Researcher: The target is the hydrogenase maturation factor HypA: MHEASIAASLIEIVKETAANHQAKKVTKVFVQIGRLAGIEIDSLQFAYDAIKEDHNIIKDSEIIIEDVRITGKCQKCGVIDTYDEMFFKCSKCGSYEVELLTGEELKITEIEVD
The starting design is a 94-residue minibinder: QAVLGLLNVDEDDDEDDVLEYLLIYIKRAVKRLKKLKEIVFFIALKGEEKKFKKFRKKVKKLLKKQQKKFGVKITPLFGQNADPRKDLGANWQV

A model of the two together, with the target as the first chain:
């Protein structure tokens, strides 16, 4: 399962980070997921909730997922646009030469501990 | 209560933008968490170690000032050459 493997990887990072701080309990994990990351948010949530039960330090934690929009910069005129889908065309000049700036994120940004 | 913030910093990143991010992060955390005692930043540094020498000093100075301002312990932990992000997840360093 794609999302299950991702959840397992996130949990390993959370465990390592919490252990480095000698934390006893993780309460919240904040994650950014880009619209282009190919990740079903509900599936990731379900996998996290299932896997966390095996790990005492995180089993009472809540994962909080931020959906990150697709943005791109036109290479011809420099305008930055937000996109809903994977076709990129500058809103000002019509160029297809658009540099992707955001939308592929998969990262932990914050861990709350007791 | 503590908050563990994780961020990646590339040698090409604008240092002032990273410092501003840290300031906003701290203000937000202090406002949100009334029992907050400590913030730890795990800062993954991607690039040549010597290029981050001045940056690390700037971060430490900034965090000491914010620690005094808010009365919250704020600690940076740097990780040199943390793995770049992969499709399956990001690696974090201490």
How does it sit?

Modeller: All structures and binding effects here are computed, based on how a prediction model judges the interface, and none is measured. The binder's first strand pairs with a target strand, with backbone hydrogen bonds from A2, L4 and L6 to target V113, I111 and T109. Binder L4, E38 and F42 meet a target helix around T17 and H21. Binder Y25 and R32 reach target E110, while the binder's loop residue R85 lies against target L106 and K107.

Researcher: With that as the template, what does L4Q/R28V do?

Modeller: It is predicted to impair binding severely, leaving no reliable pose. In the template, binder L4 rests against target T17, H21, I111 and V113, while binder R28 has no lasting contact. A polar glutamine may suit that largely nonpolar patch poorly, though the edits are not separated.

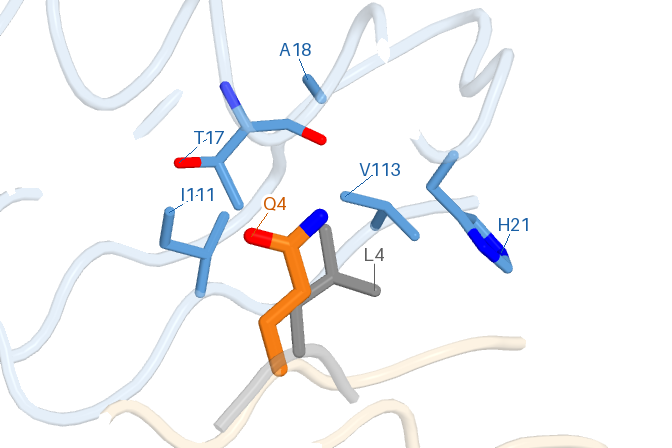
L4Q overlaid on the template's pose, with the old side chain gray, the new one orange, and target T17, H21, I111 and V113 blue. Here and below, any dashes link polar atoms that lie close in one sampled model; the text goes by what most predictions agree on, which may be fewer bonds.

Researcher: And R32Y/R85Y?

Modeller: This candidate is expected to hurt binding badly and cannot be placed with confidence. It gives up binder R32's salt bridges to target E110 and E112, and binder R85's hydrogen bond to the target L106 backbone. Either edit could be responsible.

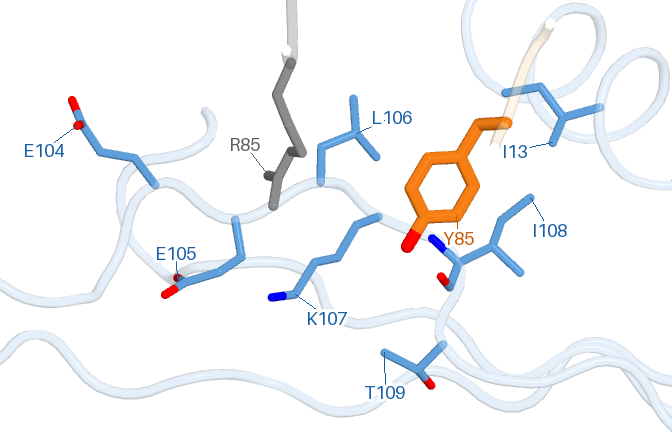
R85Y overlaid on the template's pose, near target L106, K107 and I108.

Researcher: What about R85H alone?

Modeller: Predicted binding is about unchanged, so the template stays. Histidine trades the bond to target L106 for packing against I108 and still touches K107, perhaps an even exchange.

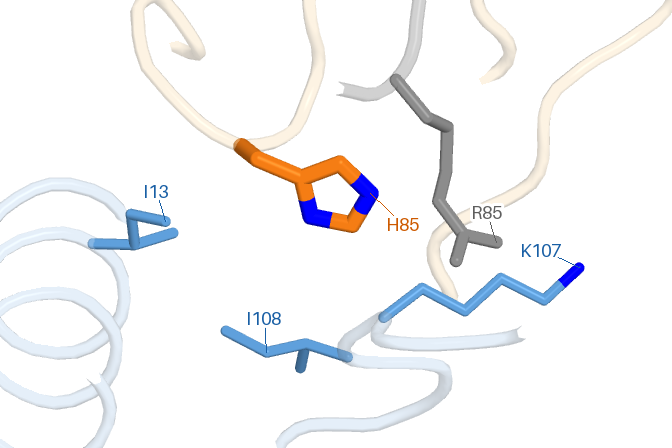
R85H near target I13, K107 and I108, with the old binder overlaid on the new pose.

Researcher: What does F42R do?

Modeller: It is predicted to diminish binding sharply, with no dependable pose. In the template, this ring on the binder's second strand lies against target T17 and N20, and a flexible, charged arginine probably cannot replace that flat surface.

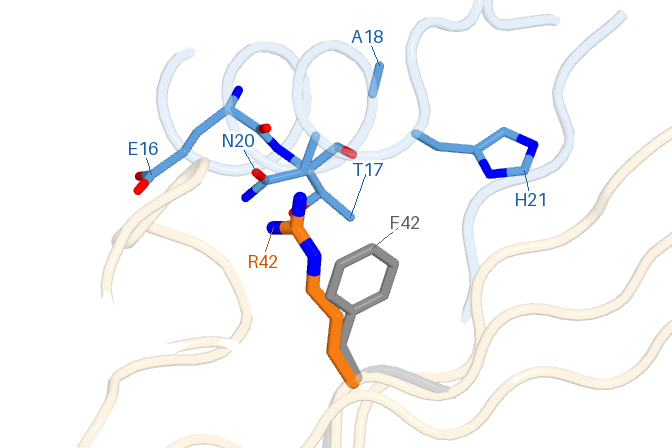
F42R overlaid on the template's pose, near target T17, N20 and H21.

Researcher: And R85N?

Modeller: This candidate is predicted to boost binding greatly and becomes the template. Like histidine, asparagine gives up the bond to target L106 and touches K107 and I108, but its short amide also hydrogen-bonds to the I108 backbone, which probably explains the gain. Binder L6 shifts its packing from target I111 to I108 and T109.

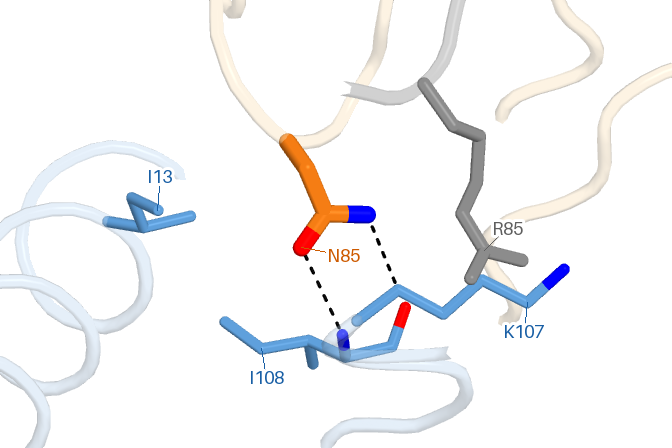
R85N near target I13, K107 and I108, with the old binder overlaid on the new pose.

Researcher: How does L4M/E38M fare on that template?

Modeller: It is predicted to bind more weakly. Binder M4 keeps leucine's contacts and adds target V113, but binder M38 loses glutamate's hydrogen bond to target H21. That loss is a plausible cause, though neither edit is isolated.

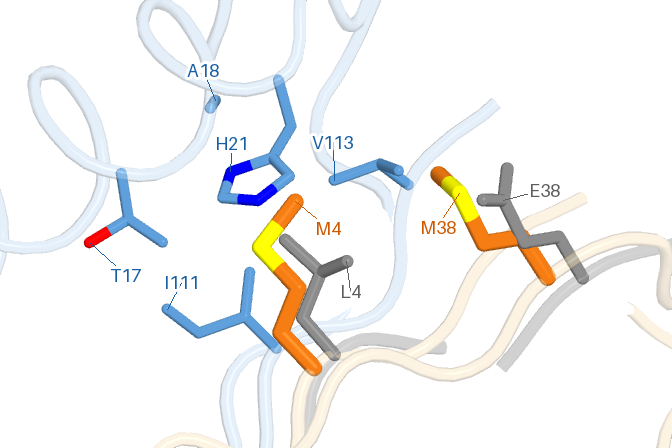
L4M/E38M beside target T17, H21, I111 and V113.

Researcher: What about F42A?

Modeller: It is expected to hurt greatly. Alanine no longer reaches target T17, and binder E38 loses its bond to target H21. Together with F42R, this suggests the position needs nonpolar bulk.

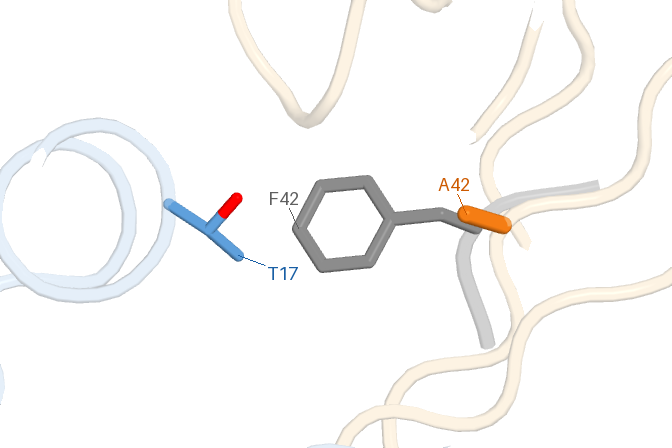
F42A beside target T17.

Researcher: And V3M/L88M?

Modeller: The pair is predicted to diminish binding. Binder M3 touches target E110 as valine does. In the loop, binder M88 keeps target E16, T17 and N20 but loses I13. These small differences don't clearly explain the result.

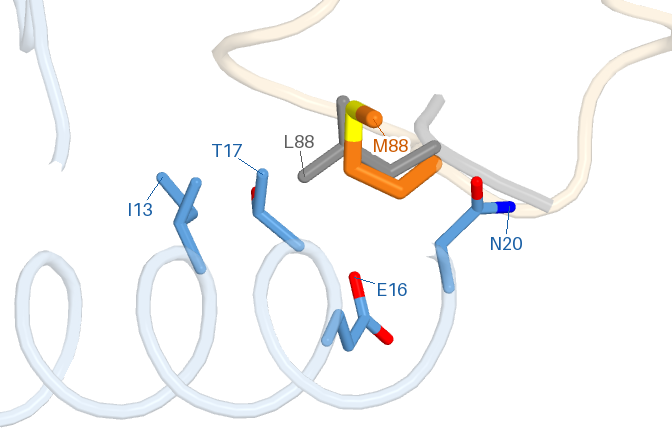
L88M beside target I13, E16, T17 and N20.

Researcher: What happens with V3K/N85M?

Modeller: It is predicted to bind far more weakly. Binder K3 gains salt bridges to target E110 and E112, while binder R32 loses its bridge to E110. Binder M85 keeps the packing but cannot make asparagine's bond to target I108, a loss that may outweigh the new charge pairs.

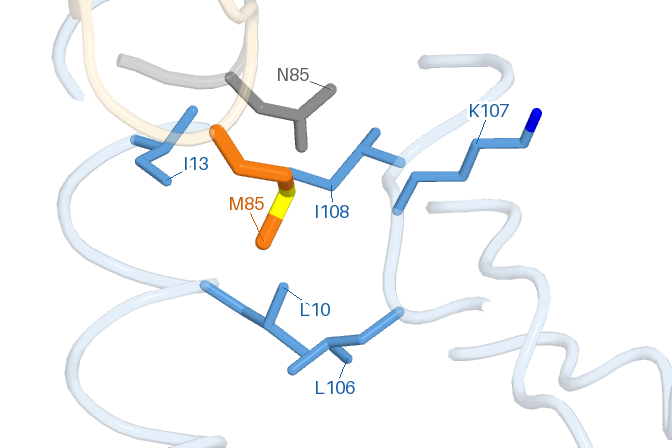
N85M beside target I13, K107 and I108.

Researcher: And Q1Y/N85Y?

Modeller: This is predicted to impair binding heavily, and no trustworthy pose emerges. Binder Q1 only grazes the target's end, so replacing the loop's small amide with a bulky ring is the likelier cause, though the edits are not separated.

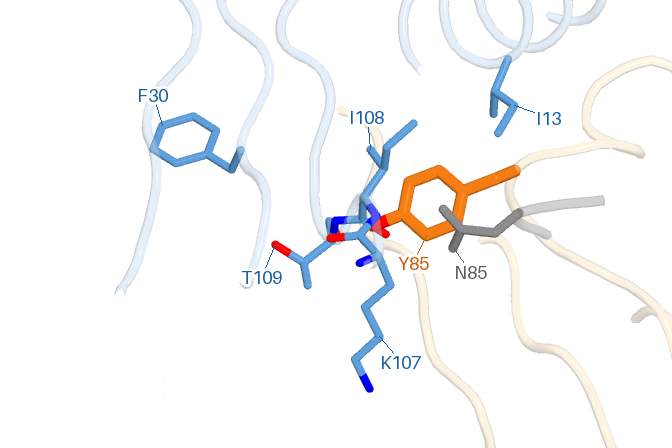
N85Y overlaid on the template's pose, near target K107, I108 and T109.

Researcher: How about I24N/L88P?

Modeller: It is predicted to improve binding, and both edits enter the template. Binder position 24, in a helix, makes no lasting contact with the target either way. Binder P88 still lies against target E16 and T17 and keeps its backbone bond to N20. Proline may stiffen the loop, but the credit cannot be divided.

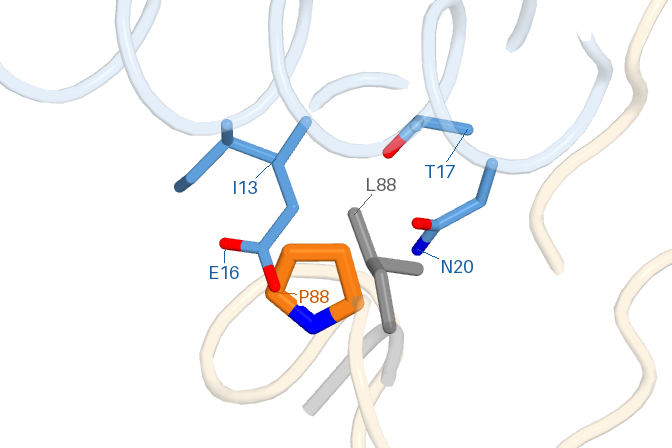
L88P beside target I13, E16, T17 and N20.

Researcher: What does Y25M/R32I do?

Modeller: Binding is expected to stay about level, so neither edit is kept. Binder M25 touches target E110 without tyrosine's hydrogen bond, and binder I32 gives up the salt bridges to target E110 and E112. Those polar links appear dispensable.

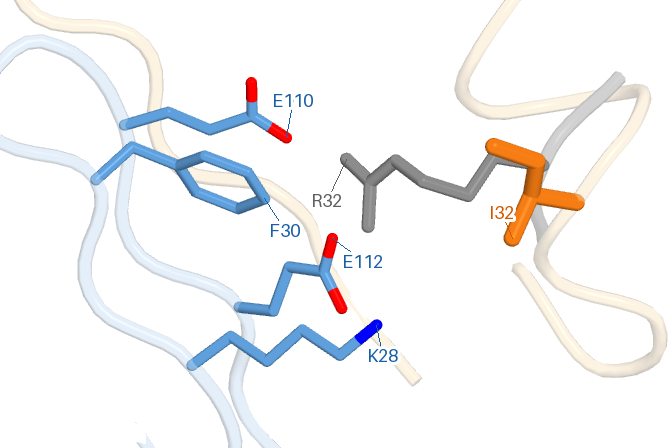
R32I near target K28, F30, E110 and E112.

Researcher: And L6I?

Modeller: It is expected to hurt. Isoleucine retains the packing against target I108 and T109 and the backbone bond to T109, so the contacts offer no explanation. Branching nearer the backbone may fit less well.

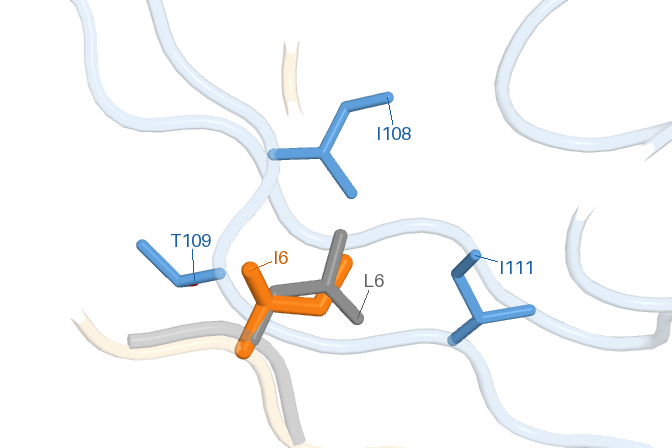
L6I beside target I108, T109 and I111.

Researcher: What about E38H/P88N?

Modeller: This candidate is predicted to bind more weakly. Binder N88 gains a hydrogen bond to target T17 and shifts its packing to I13, while binder H38 loses the bond to target H21. Losing either that bond or proline's rigidity could matter.

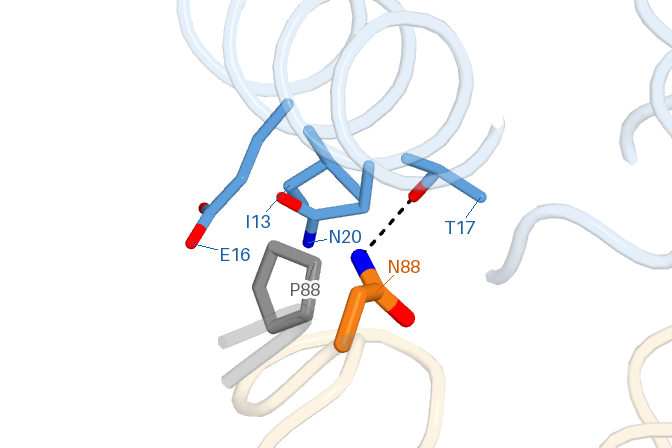
P88N beside target I13, E16, T17 and N20.

Researcher: And N85I alone?

Modeller: It is predicted to diminish binding greatly. Isoleucine touches target I13 but leaves K107 and I108, forfeiting the hydrogen bond. This single edit strengthens the inference that asparagine's bond anchors the loop.

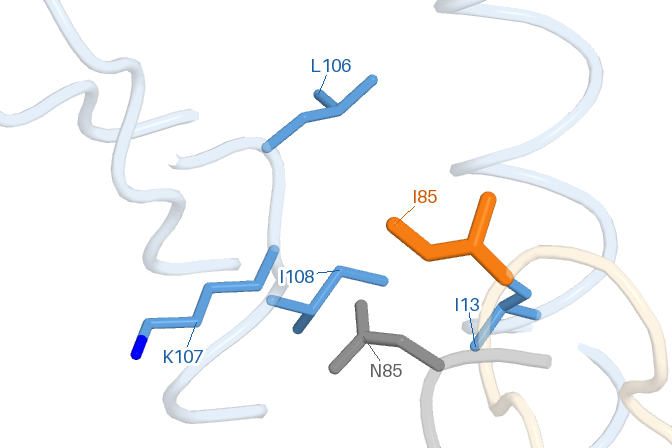
N85I near target I13, K107 and I108.

Researcher: How does Y25F/R32A fare?

Modeller: It is predicted to bind more tightly and becomes the template. Binder F25 keeps a ring against target E110 without the hydrogen bond. Binder A32 loses the salt bridges and contact with target F30, but also removes a positive charge near target K28. Y25M/R32I removes that charge without a gain, so the retained ring or the smaller alanine may make the difference.

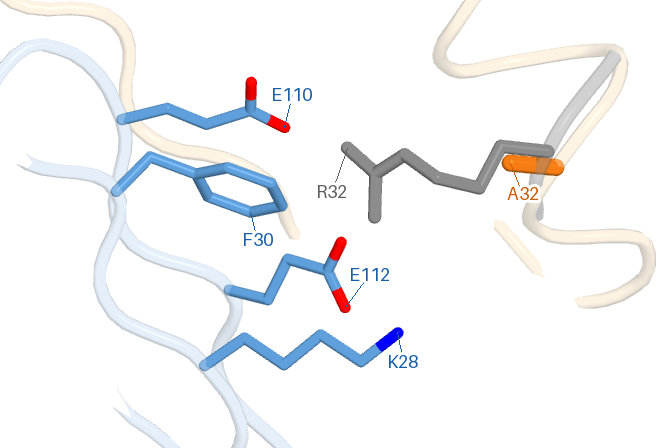
R32A near target K28, F30, E110 and E112.

Researcher: Which design is best overall?

Modeller: The one carrying I24N/Y25F/R32A/R85N/L88P, predicted to bind far more tightly than the start, with a confidently modelled interface: QAVLGLLNVDEDDDEDDVLEYLLNFIKRAVKALKKLKEIVFFIALKGEEKKFKKFRKKVKKLLKKQQKKFGVKITPLFGQNADPNKDPGANWQV

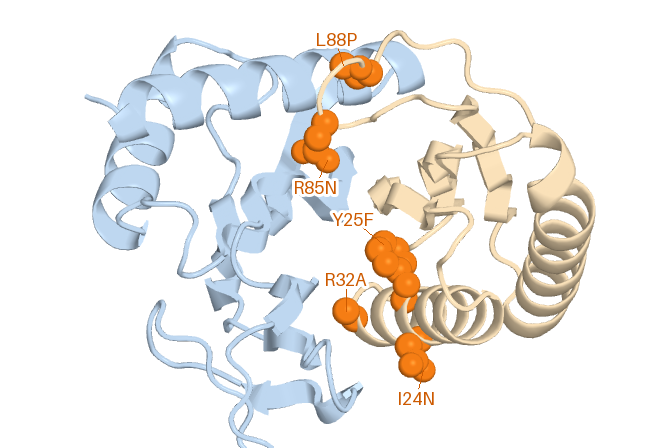
The final complex, with the target pale blue, the binder pale orange and side chains that differ from the start as orange spheres.

Researcher: What does this target want from a binder?

Modeller: The predictions favor a binder strand paired with target T109 to V113, carrying leucines at 4 and 6. They strongly favor binder N85, bonded to the target I108 backbone, and binder F42 against target T17. With support only from paired edits, they also favor binder E38 facing target H21, proline at 88 against the target helix, and phenylalanine at 25 with alanine at 32.

They argue against bulky or nonpolar replacements for binder N85, arginine or alanine at 42, isoleucine at 6 and probably a polar residue at 4. Salt bridges to target E110 and E112 appear optional.